A tryptophan on one of the target's helices lay at the heart of this site, with a phenylalanine and a tyrosine extending the aromatic surface. The target was a KTSC domain-containing protein from an unclassified Novosphingobium, and the binder was a nanobody. Every structure and every effect on binding described here came from computation, with nothing measured by experiment.

Target sequence: MLILGSSAIHAVKYDARSLVLTIWFQHGARGYDYFGVPQWVYDGLINAPSKGTYFNAFIKNQYRVAG

Starting nanobody: QVQLQESGGGLVQAGGSLRLSCAASGRTFSIKATGWFRQAPGKEREFVATIVALSGVTYYTDSVKGRFTISRDNAKNTVYLQMNSLKPDDTAVYYCAAPTRIPLEIDDIYGYDYWGQGTQVTVSS

Predicted complex (target, then binder):
């Protein structure tokens, strides 16, 4: 679990073997699992200057989600 | 809906430098990554480098690490490949490319659907 300090995203966890990205949004109680997220997409999220903007462009509505 | 155009190729002596440009037009806000590939005579097209939009994360094939630098000018919708310490083995047609979908592997040529026409780079000894 990695704490991001973003105004939109509190924390993430990534499992590179299963390609599951879990996101805890700021002020949200539960994590959302995004399935089939490539490593380079995750790398982009943690390195983006605006994690919210990156999430909207690369992850939101791009992967199956459960949560 | 995206058009890519390379420029900046030419003839250079070994040890020299060139900067390639890949100008994008059309629906450029949808471009998630821009990559450079190259094809030497008689060889298959191979991955060189890619830069990821918004994050600026970069990836390079091993043979160019430390010599080539990929960068992006967001204001101009242009991606650059700065090629230093050029070797004769770098001689190839260089193509810029962009995916239509987010590819599983960033260096997979089959993940890229928009292609420029290519620009020739020739490195003489």
């Amino acid at each position: 679990m990695l704490i991001l300090g973003s105004s939109a995203i509190h924390a993430v966890k990534y499992d590179a073997r299963s390609l599951v990205l879990t996101i805890w949004f700021q002020h949200g109680a539960r994590g959302y699992d995004y399935f089939g997220v490539p490593q380079w997409v995750y790398d982009g999220l943690i390195n983006a200057p605006s994690k919210g903007t990156y999430f909207n462009a690369f992850i939101k509505n791009q992967y199956r989600v459960a949560g | 809906q995206v058009q890519l155009q390379e420029s900046g190729g030419g003839l250079v002596q070994a040890g020299g430098s060139l900067r390639l440009s890949c100008a994008a037009s059309g629906r450029t806000f949808s471009i998630k990554a821009t990559g450079w590939f190259r094809q030497a005579p008689g060889k298959e097209r191979e991955f060189v480098a890619t830069i990821v939009a918004l994050s600026g994360v970069t990836y390079y094939t091993d043979s160019v690490k430390g010599r080539f630098t990929i960068s992006r000018d967001n204001a101009k919708n242009t991606v650059y490949l700065q090629m230093n310490s050029l070797k004769p083995d770098d001689t190839a047609v260089y193509y810029c490319a962009a995916p239509t979908r987010i590819p599983l592997e960033i260096d997979d040529i089959y993940g890229y659907d928009y292609w420029g026409q290519g620009t020739q780079v020739t490195v003489s000894s």

Numbering runs sequentially along each chain, without an antibody scheme. In the starting model, the target's Trp40 was surrounded by the binder's Val52 and Tyr59 from CDR2 and Ile102, Pro103 and Ile106 from CDR3. The target's Phe58 met all three binding loops, and its Tyr54 lay against CDR2. Each round was compared with the incumbent, the best design up to that point.

Round 1 put phenylalanine in place of Lys32 in CDR1 and was predicted to destabilize the complex severely. The lysine had rested against the target's Phe58 and hydrogen-bonded to the backbone of its Ala57, whereas the variant could not be placed reliably. A rigid ring may have been too bulky for a space that suited a flexible chain.

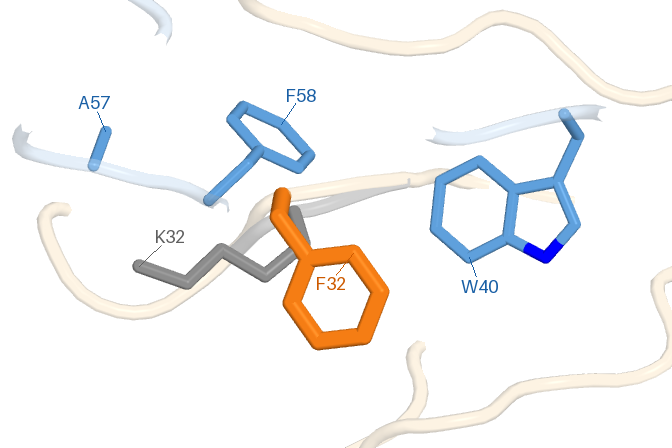
Phenylalanine (orange) in place of Lys32 (gray), laid onto the earlier pose beside the target's Trp40, Ala57 and Phe58 (blue). Throughout, dashed lines are the polar contacts of just the one model drawn; the text follows the consensus of the predictions, so the two can differ.

Tryptophan in place of Ile106 in CDR3, tried in round 2, was also predicted to destabilize the complex greatly. Isoleucine had lain against the target's Trp40, and without it no dependable binding geometry emerged. The much larger indole probably did not fit among the side chains already gathered there.

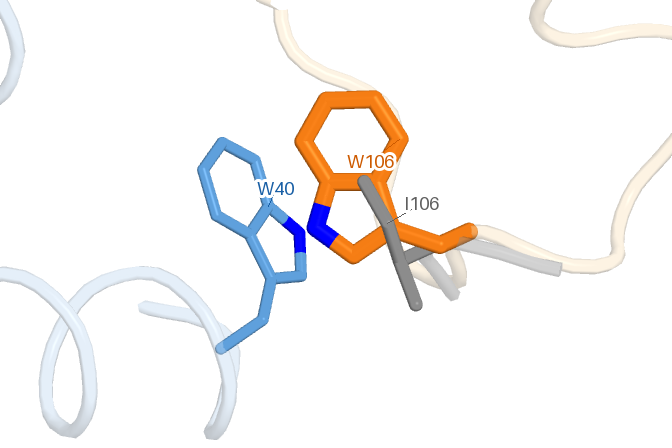
Tryptophan in place of Ile106, with the target's Trp40.

In round 3, arginine in place of Leu104 in CDR3 was predicted to stabilize the complex, and this variant became the incumbent. Leucine had touched Pro38 in a target loop, while the arginine residue made a backbone hydrogen bond to the target's Trp40. Since that bond used the main chain, the benefit may have come from how CDR3 settled, with no sign of a salt bridge.

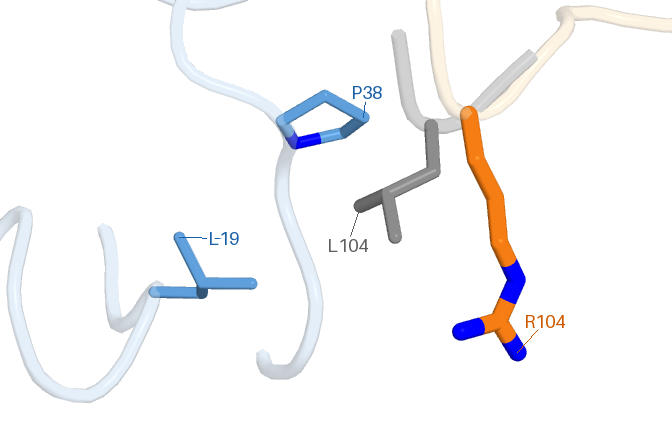
Arginine in place of Leu104, with the target's Leu19 and Pro38.

Round 4 tested aspartate in place of Glu105 in CDR3, which left predicted stability about the same and was not kept. Both acids only grazed the target's Trp40, so shortening the side chain by one carbon apparently had little to disturb.

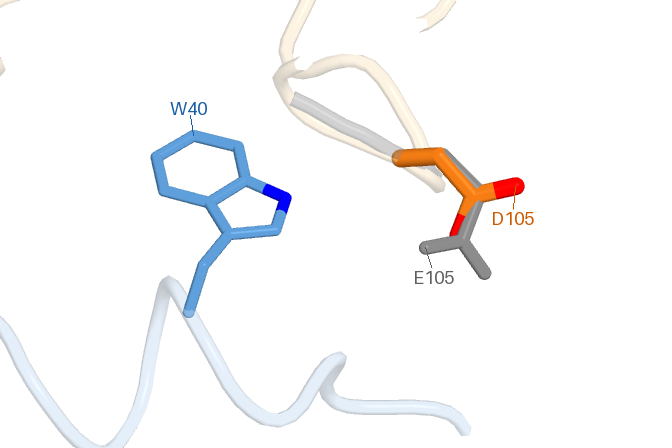
Aspartate in place of Glu105, near the target's Trp40.

Glutamine in place of Glu105 followed in round 5 and was likewise predicted to make no appreciable difference. The neutral amide brushed the target's Trp40 as lightly as the acid had, suggesting that the charge here mattered little. The incumbent retained its glutamate.

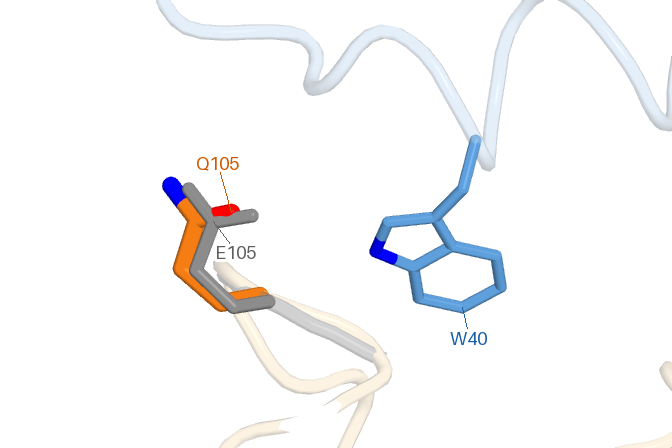
Glutamine in place of Glu105, near the target's Trp40.

Round 6 combined leucine in place of Lys32 with lysine in place of Arg104, a pair predicted neither to stabilize nor to destabilize the complex. Leucine stayed against the target's Phe58 but could not hydrogen-bond to its Ala57, and lysine preserved the backbone bond to the target's Trp40. The Ala57 bond thus looked dispensable, although one mutation could have offset the other. Neither was carried forward.

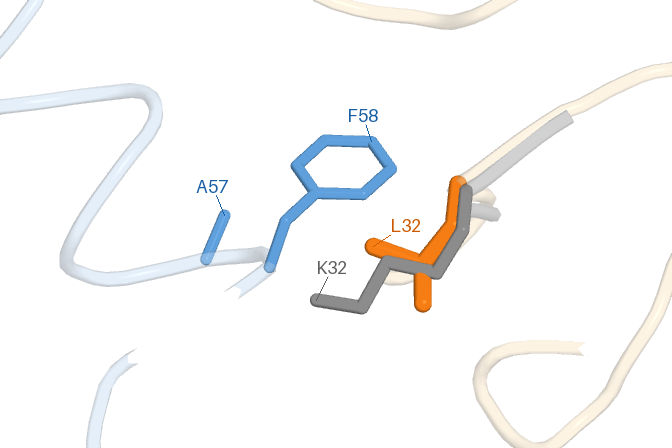
Leucine in place of Lys32, with the target's Ala57 and Phe58.

With valine in place of Ala53 in CDR2, round 7 was predicted to destabilize the complex, and alanine stayed. In the incumbent, alanine made only glancing contact with the target's Tyr54 and Phe58, and valine did the same. The contacts did not explain the loss.

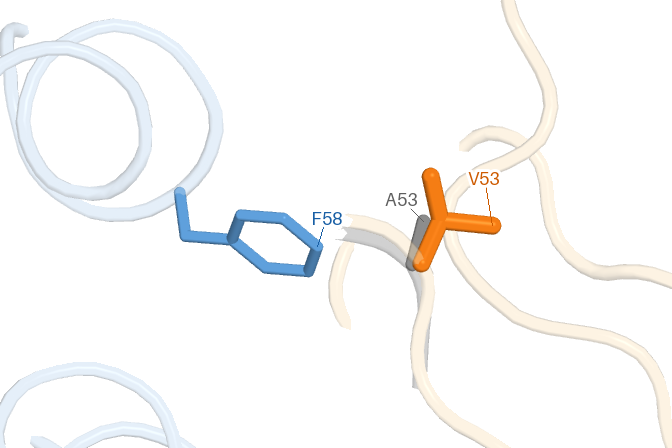
Valine in place of Ala53, beside the target's Phe58.

Round 8 brought two CDR2 mutations, proline in place of Val57 and isoleucine in place of Tyr59, which together were predicted to destabilize the complex sharply. Valine had contacted the target's Asn47, while tyrosine had leaned on the target's Trp40 and hydrogen-bonded to its Asp43. The variant's position on the target was uncertain. Proline may have distorted the backbone, or isoleucine may have lacked the ring's reach, but the two effects could not be separated.

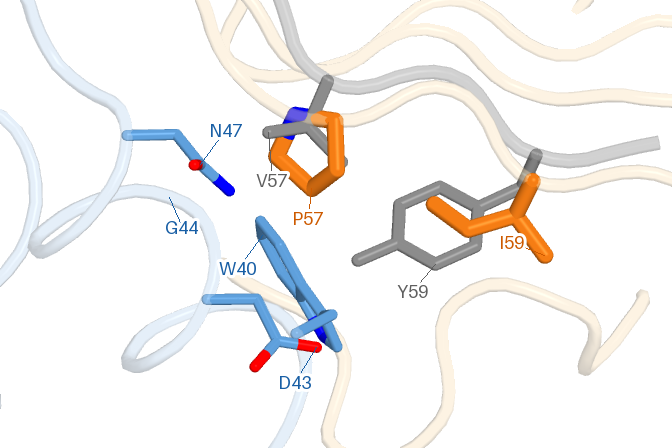
Proline in place of Val57 and isoleucine in place of Tyr59, with the target's Trp40, Asp43, Gly44 and Asn47.

Round 9 paired aspartate in place of Gly56 in CDR2 with aspartate in place of Glu105 in CDR3. The pair was predicted to stabilize the complex, and both entered the incumbent. Binder position 56 had no consistent target contact before or after, and position 105 still only skimmed the target's Trp40, so the contacts offered no explanation. Because Asp105 alone had been neutral in round 4, the gain presumably came from Asp56 or from the combination, perhaps through a less flexible CDR2.

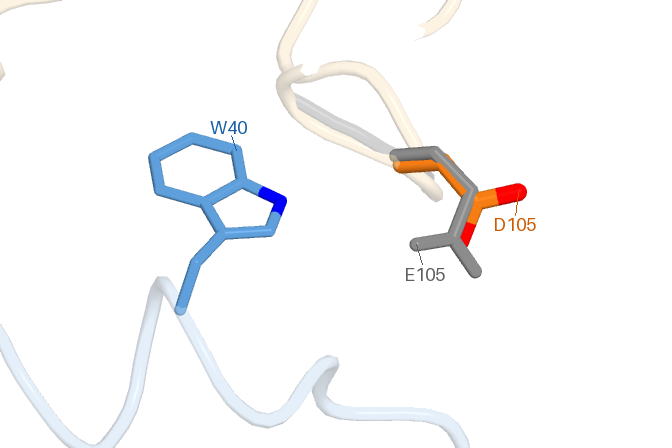
Aspartate in place of Glu105, shown with the target's Trp40.

Alanine in place of Ser55 in CDR2 and leucine in place of Arg104 in CDR3 made up round 10, which was predicted to destabilize the complex and was set aside. Alanine kept serine's contacts with the target's Gly44, Ala48 and Tyr54. Leucine returned to the target's Pro38 and gave up the backbone bond to its Trp40, and elsewhere the binder's Leu54 lost touch with the target's Thr53. Undoing round 3 plausibly contributed, though a cost from alanine could not be excluded.

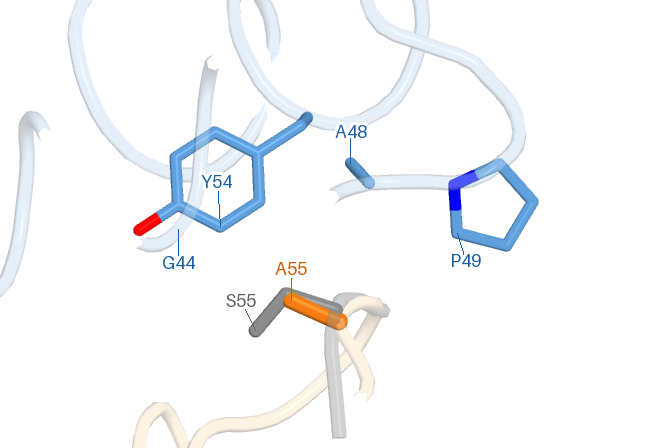
Alanine in place of Ser55, among the target's Gly44, Ala48, Pro49 and Tyr54.

In round 11, tryptophan in place of Val52 and glutamine in place of Ser55 were predicted to destabilize the complex heavily. Valine had sat against the target's Trp40 and Phe58, and serine against its Gly44, Ala48 and Tyr54. With both CDR2 side chains enlarged, the model found no convincing arrangement. Crowding against the target's helices was a likely cause, though it could not be assigned to either mutation alone.

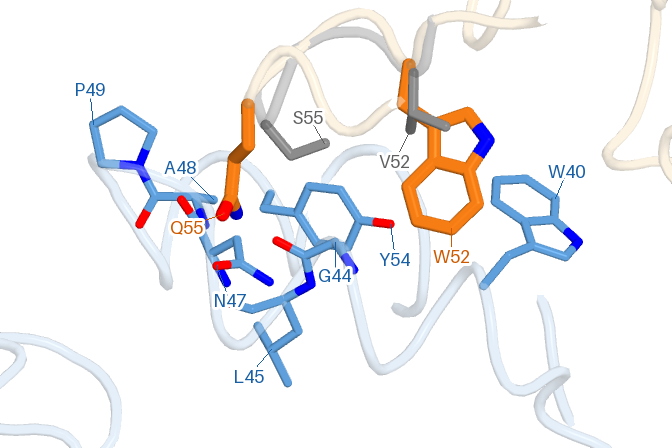
Tryptophan in place of Val52 and glutamine in place of Ser55, laid onto the earlier pose with target residues including Trp40, Gly44, Ala48 and Tyr54.

Round 12 introduced tryptophan in place of Tyr59 in CDR2, a mutation predicted to destabilize the complex. The new ring still met the target's Trp40, but the hydrogen bond to its Asp43 disappeared. The missing bond, the broader ring or both could have been responsible, and the incumbent kept tyrosine.

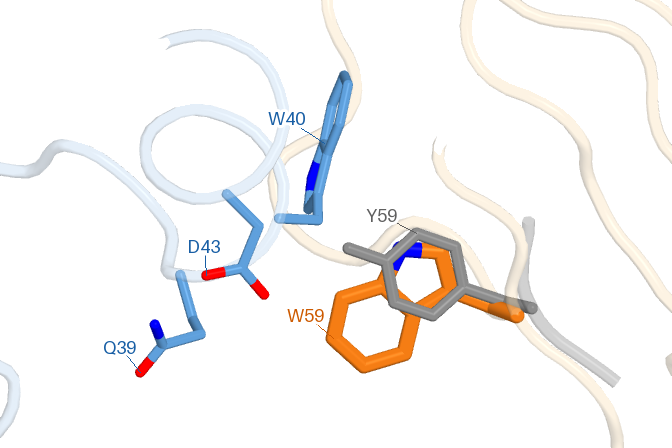
Tryptophan in place of Tyr59, with the target's Gln39, Trp40 and Asp43.

Phenylalanine in place of Ile106, in round 13, was predicted to destabilize the complex as well. Both side chains lay against the target's Trp40, so no lost contact accounted for the result. Taken with round 2, it suggested that this CDR3 position suited a branched aliphatic group better than a ring, with the larger ring costing more.

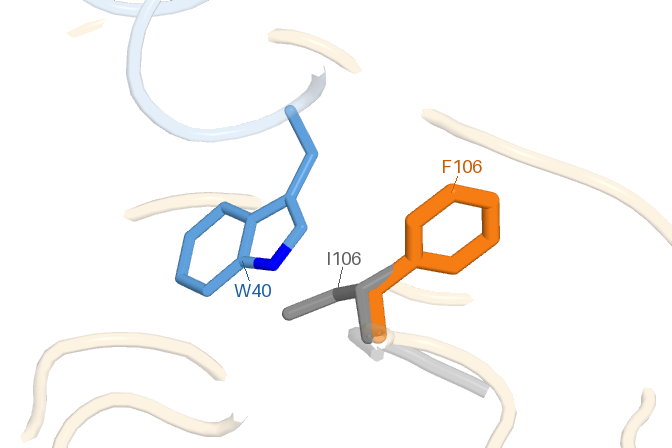
Phenylalanine in place of Ile106, beside the target's Trp40.

Round 14 put tryptophan in place of Pro103 in CDR3 and was predicted to destabilize the complex drastically. Proline had both nestled against the target's Trp40 and made a backbone hydrogen bond to it, and the variant had no trustworthy placement. Proline's constrained ring may have held the loop in shape for both interactions, something a bulky residue with a freer backbone would struggle to do.

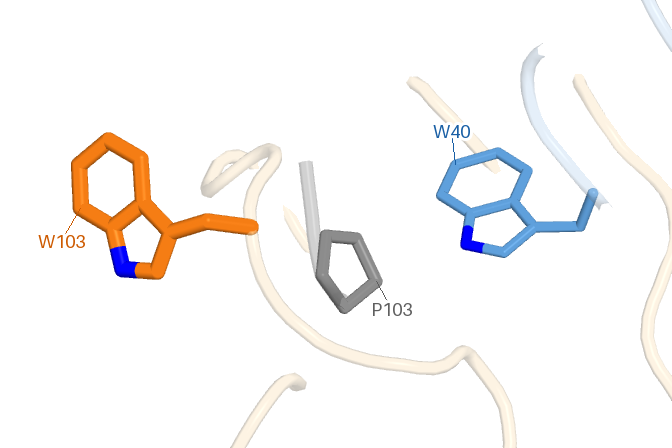
Tryptophan in place of Pro103, laid onto the earlier pose with the target's Trp40.

For round 15, tyrosine in place of Leu54 in CDR2 came with methionine in place of Ile106 in CDR3, and the pair was predicted to destabilize the complex strongly. Leucine had contacted the target's Thr53, Tyr54 and Phe58. The binder's new tyrosine kept Thr53 and Phe58 but exchanged the target's Tyr54 for its Ala57, while methionine maintained the contact with its Trp40. Shifted CDR2 packing or methionine's greater flexibility might have mattered, but neither mutation was tested alone.

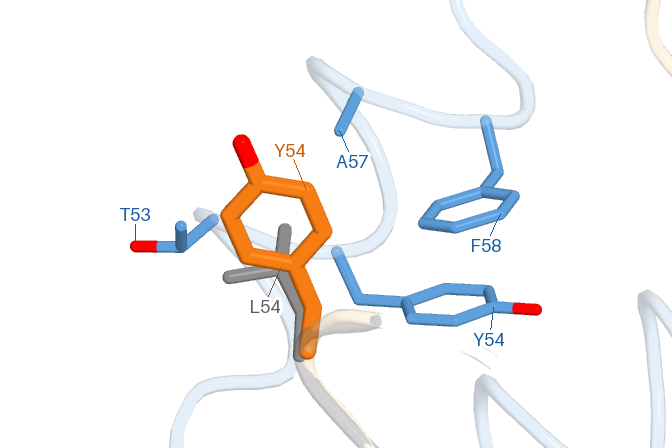
Tyrosine in place of the binder's Leu54, with the target's Thr53, Tyr54, Ala57 and Phe58.

Arginine in place of Tyr59, in round 16, was predicted to leave the complex about as stable as before, and the incumbent stood. Arginine made only faint contact with the target's Trp40 and did not reproduce the hydrogen bond to its Asp43. Losing that bond was therefore not always costly, which made tryptophan's shape the likelier problem in round 12. A positive charge near the acidic Asp43 might have compensated here, although no salt bridge appeared.

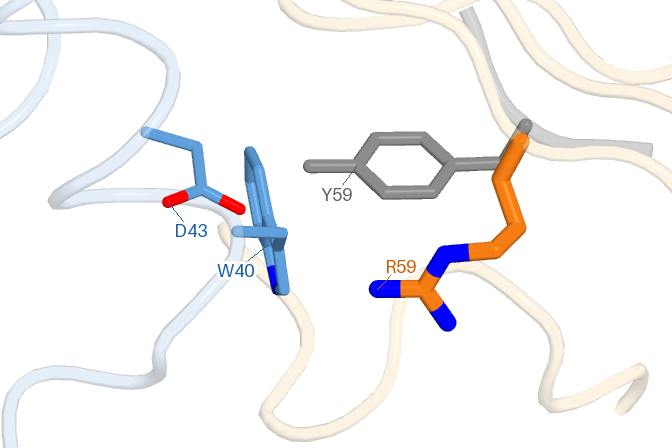
Arginine in place of Tyr59, with the target's Trp40 and Asp43.

Round 17 tested methionine in place of Pro99 in CDR3. It was predicted to stabilize the complex greatly and joined the incumbent. Proline had made no lasting contact with the target, whereas methionine reached the target's Trp40. Its long, pliable, sulfur-bearing side chain suits an aromatic surface, and it probably filled unused space beside the indole while the existing contacts stayed intact. Removing proline's backbone constraint may also have helped.

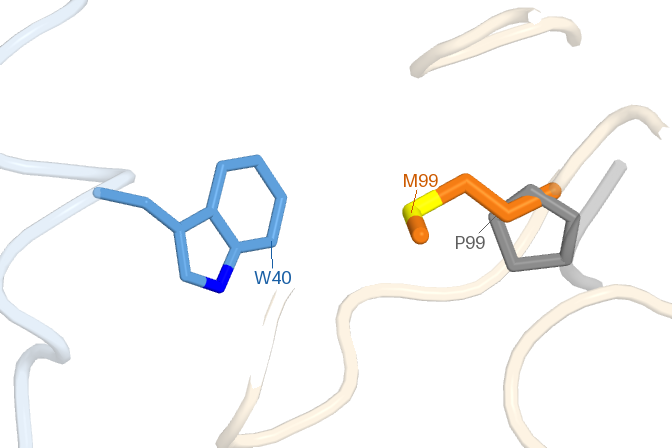
Methionine in place of Pro99, with the target's Trp40.

In round 18, lysine in place of Val52 and aspartate in place of Tyr59 were predicted to destabilize the complex severely, and neither was kept. The original CDR2 residues had together covered the target's Trp40 and Phe58 and bonded to its Asp43, but the variant yielded no reliable model of the complex. Lysine would have brought a charge into a nonpolar patch, and aspartate might have been repelled by the target's Asp43. Either could have contributed.

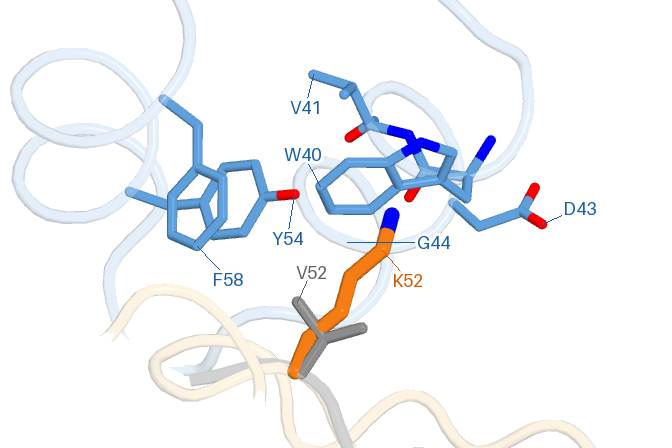
Lysine in place of Val52, laid onto the earlier pose with target residues including Trp40, Asp43, Tyr54 and Phe58.

The best design overall was the incumbent from round 17. It carried aspartate in place of Gly56, methionine in place of Pro99, arginine in place of Leu104 and aspartate in place of Glu105. Together these mutations were predicted to stabilize the complex greatly relative to the start, and the interface was modelled with confidence.

Final nanobody: QVQLQESGGGLVQAGGSLRLSCAASGRTFSIKATGWFRQAPGKEREFVATIVALSDVTYYTDSVKGRFTISRDNAKNTVYLQMNSLKPDDTAVYYCAAMTRIPRDIDDIYGYDYWGQGTQVTVSS

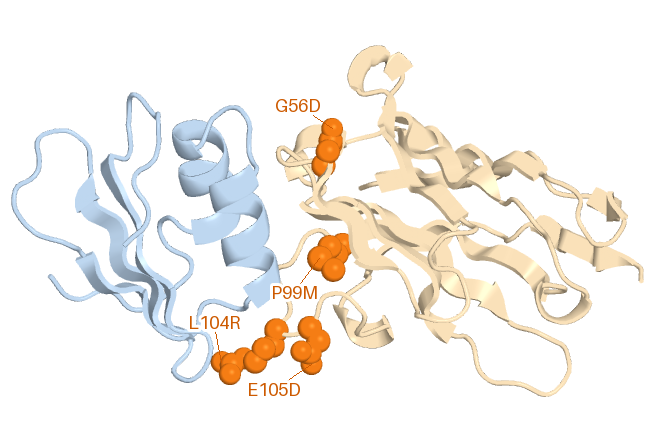
The whole final complex, with the target pale blue, the binder pale orange and the side chains that differ from the start as orange spheres.

Above all, the predictions favored a binder that enclosed the target's Trp40 in well-fitted, mostly aliphatic side chains: Val52, Met99, Ile102, Pro103 and Ile106, although Ile102 was never varied. Backbone hydrogen bonds from binder positions 103 and 104 added to that grip, and either arginine or lysine at 104 supported the second bond, whereas leucine did not. At position 59, tyrosine and arginine fared about equally and tryptophan worse.

Around the target's Tyr54 and Phe58, the favored binder kept a nonaromatic chain at 32, alanine at 53, leucine at 54 and a small serine at 55, with Val57 against the target's Asp43 and Asn47. The evidence for binder positions 52, 54, 55 and 57 came only from paired mutations. Aspartate at 56 was favored in the company of aspartate at 105, a position otherwise indifferent to the changes tried.

The predictions argued against aromatic rings at binder positions 32, 103 and 106, and more tentatively against bulk or charge at 52, larger side chains at 54 and 55, proline at 57 and an acid at 59. They favored keeping the existing packing and reaching the target's Trp40 with a flexible nonpolar side chain from a position that had not yet engaged it.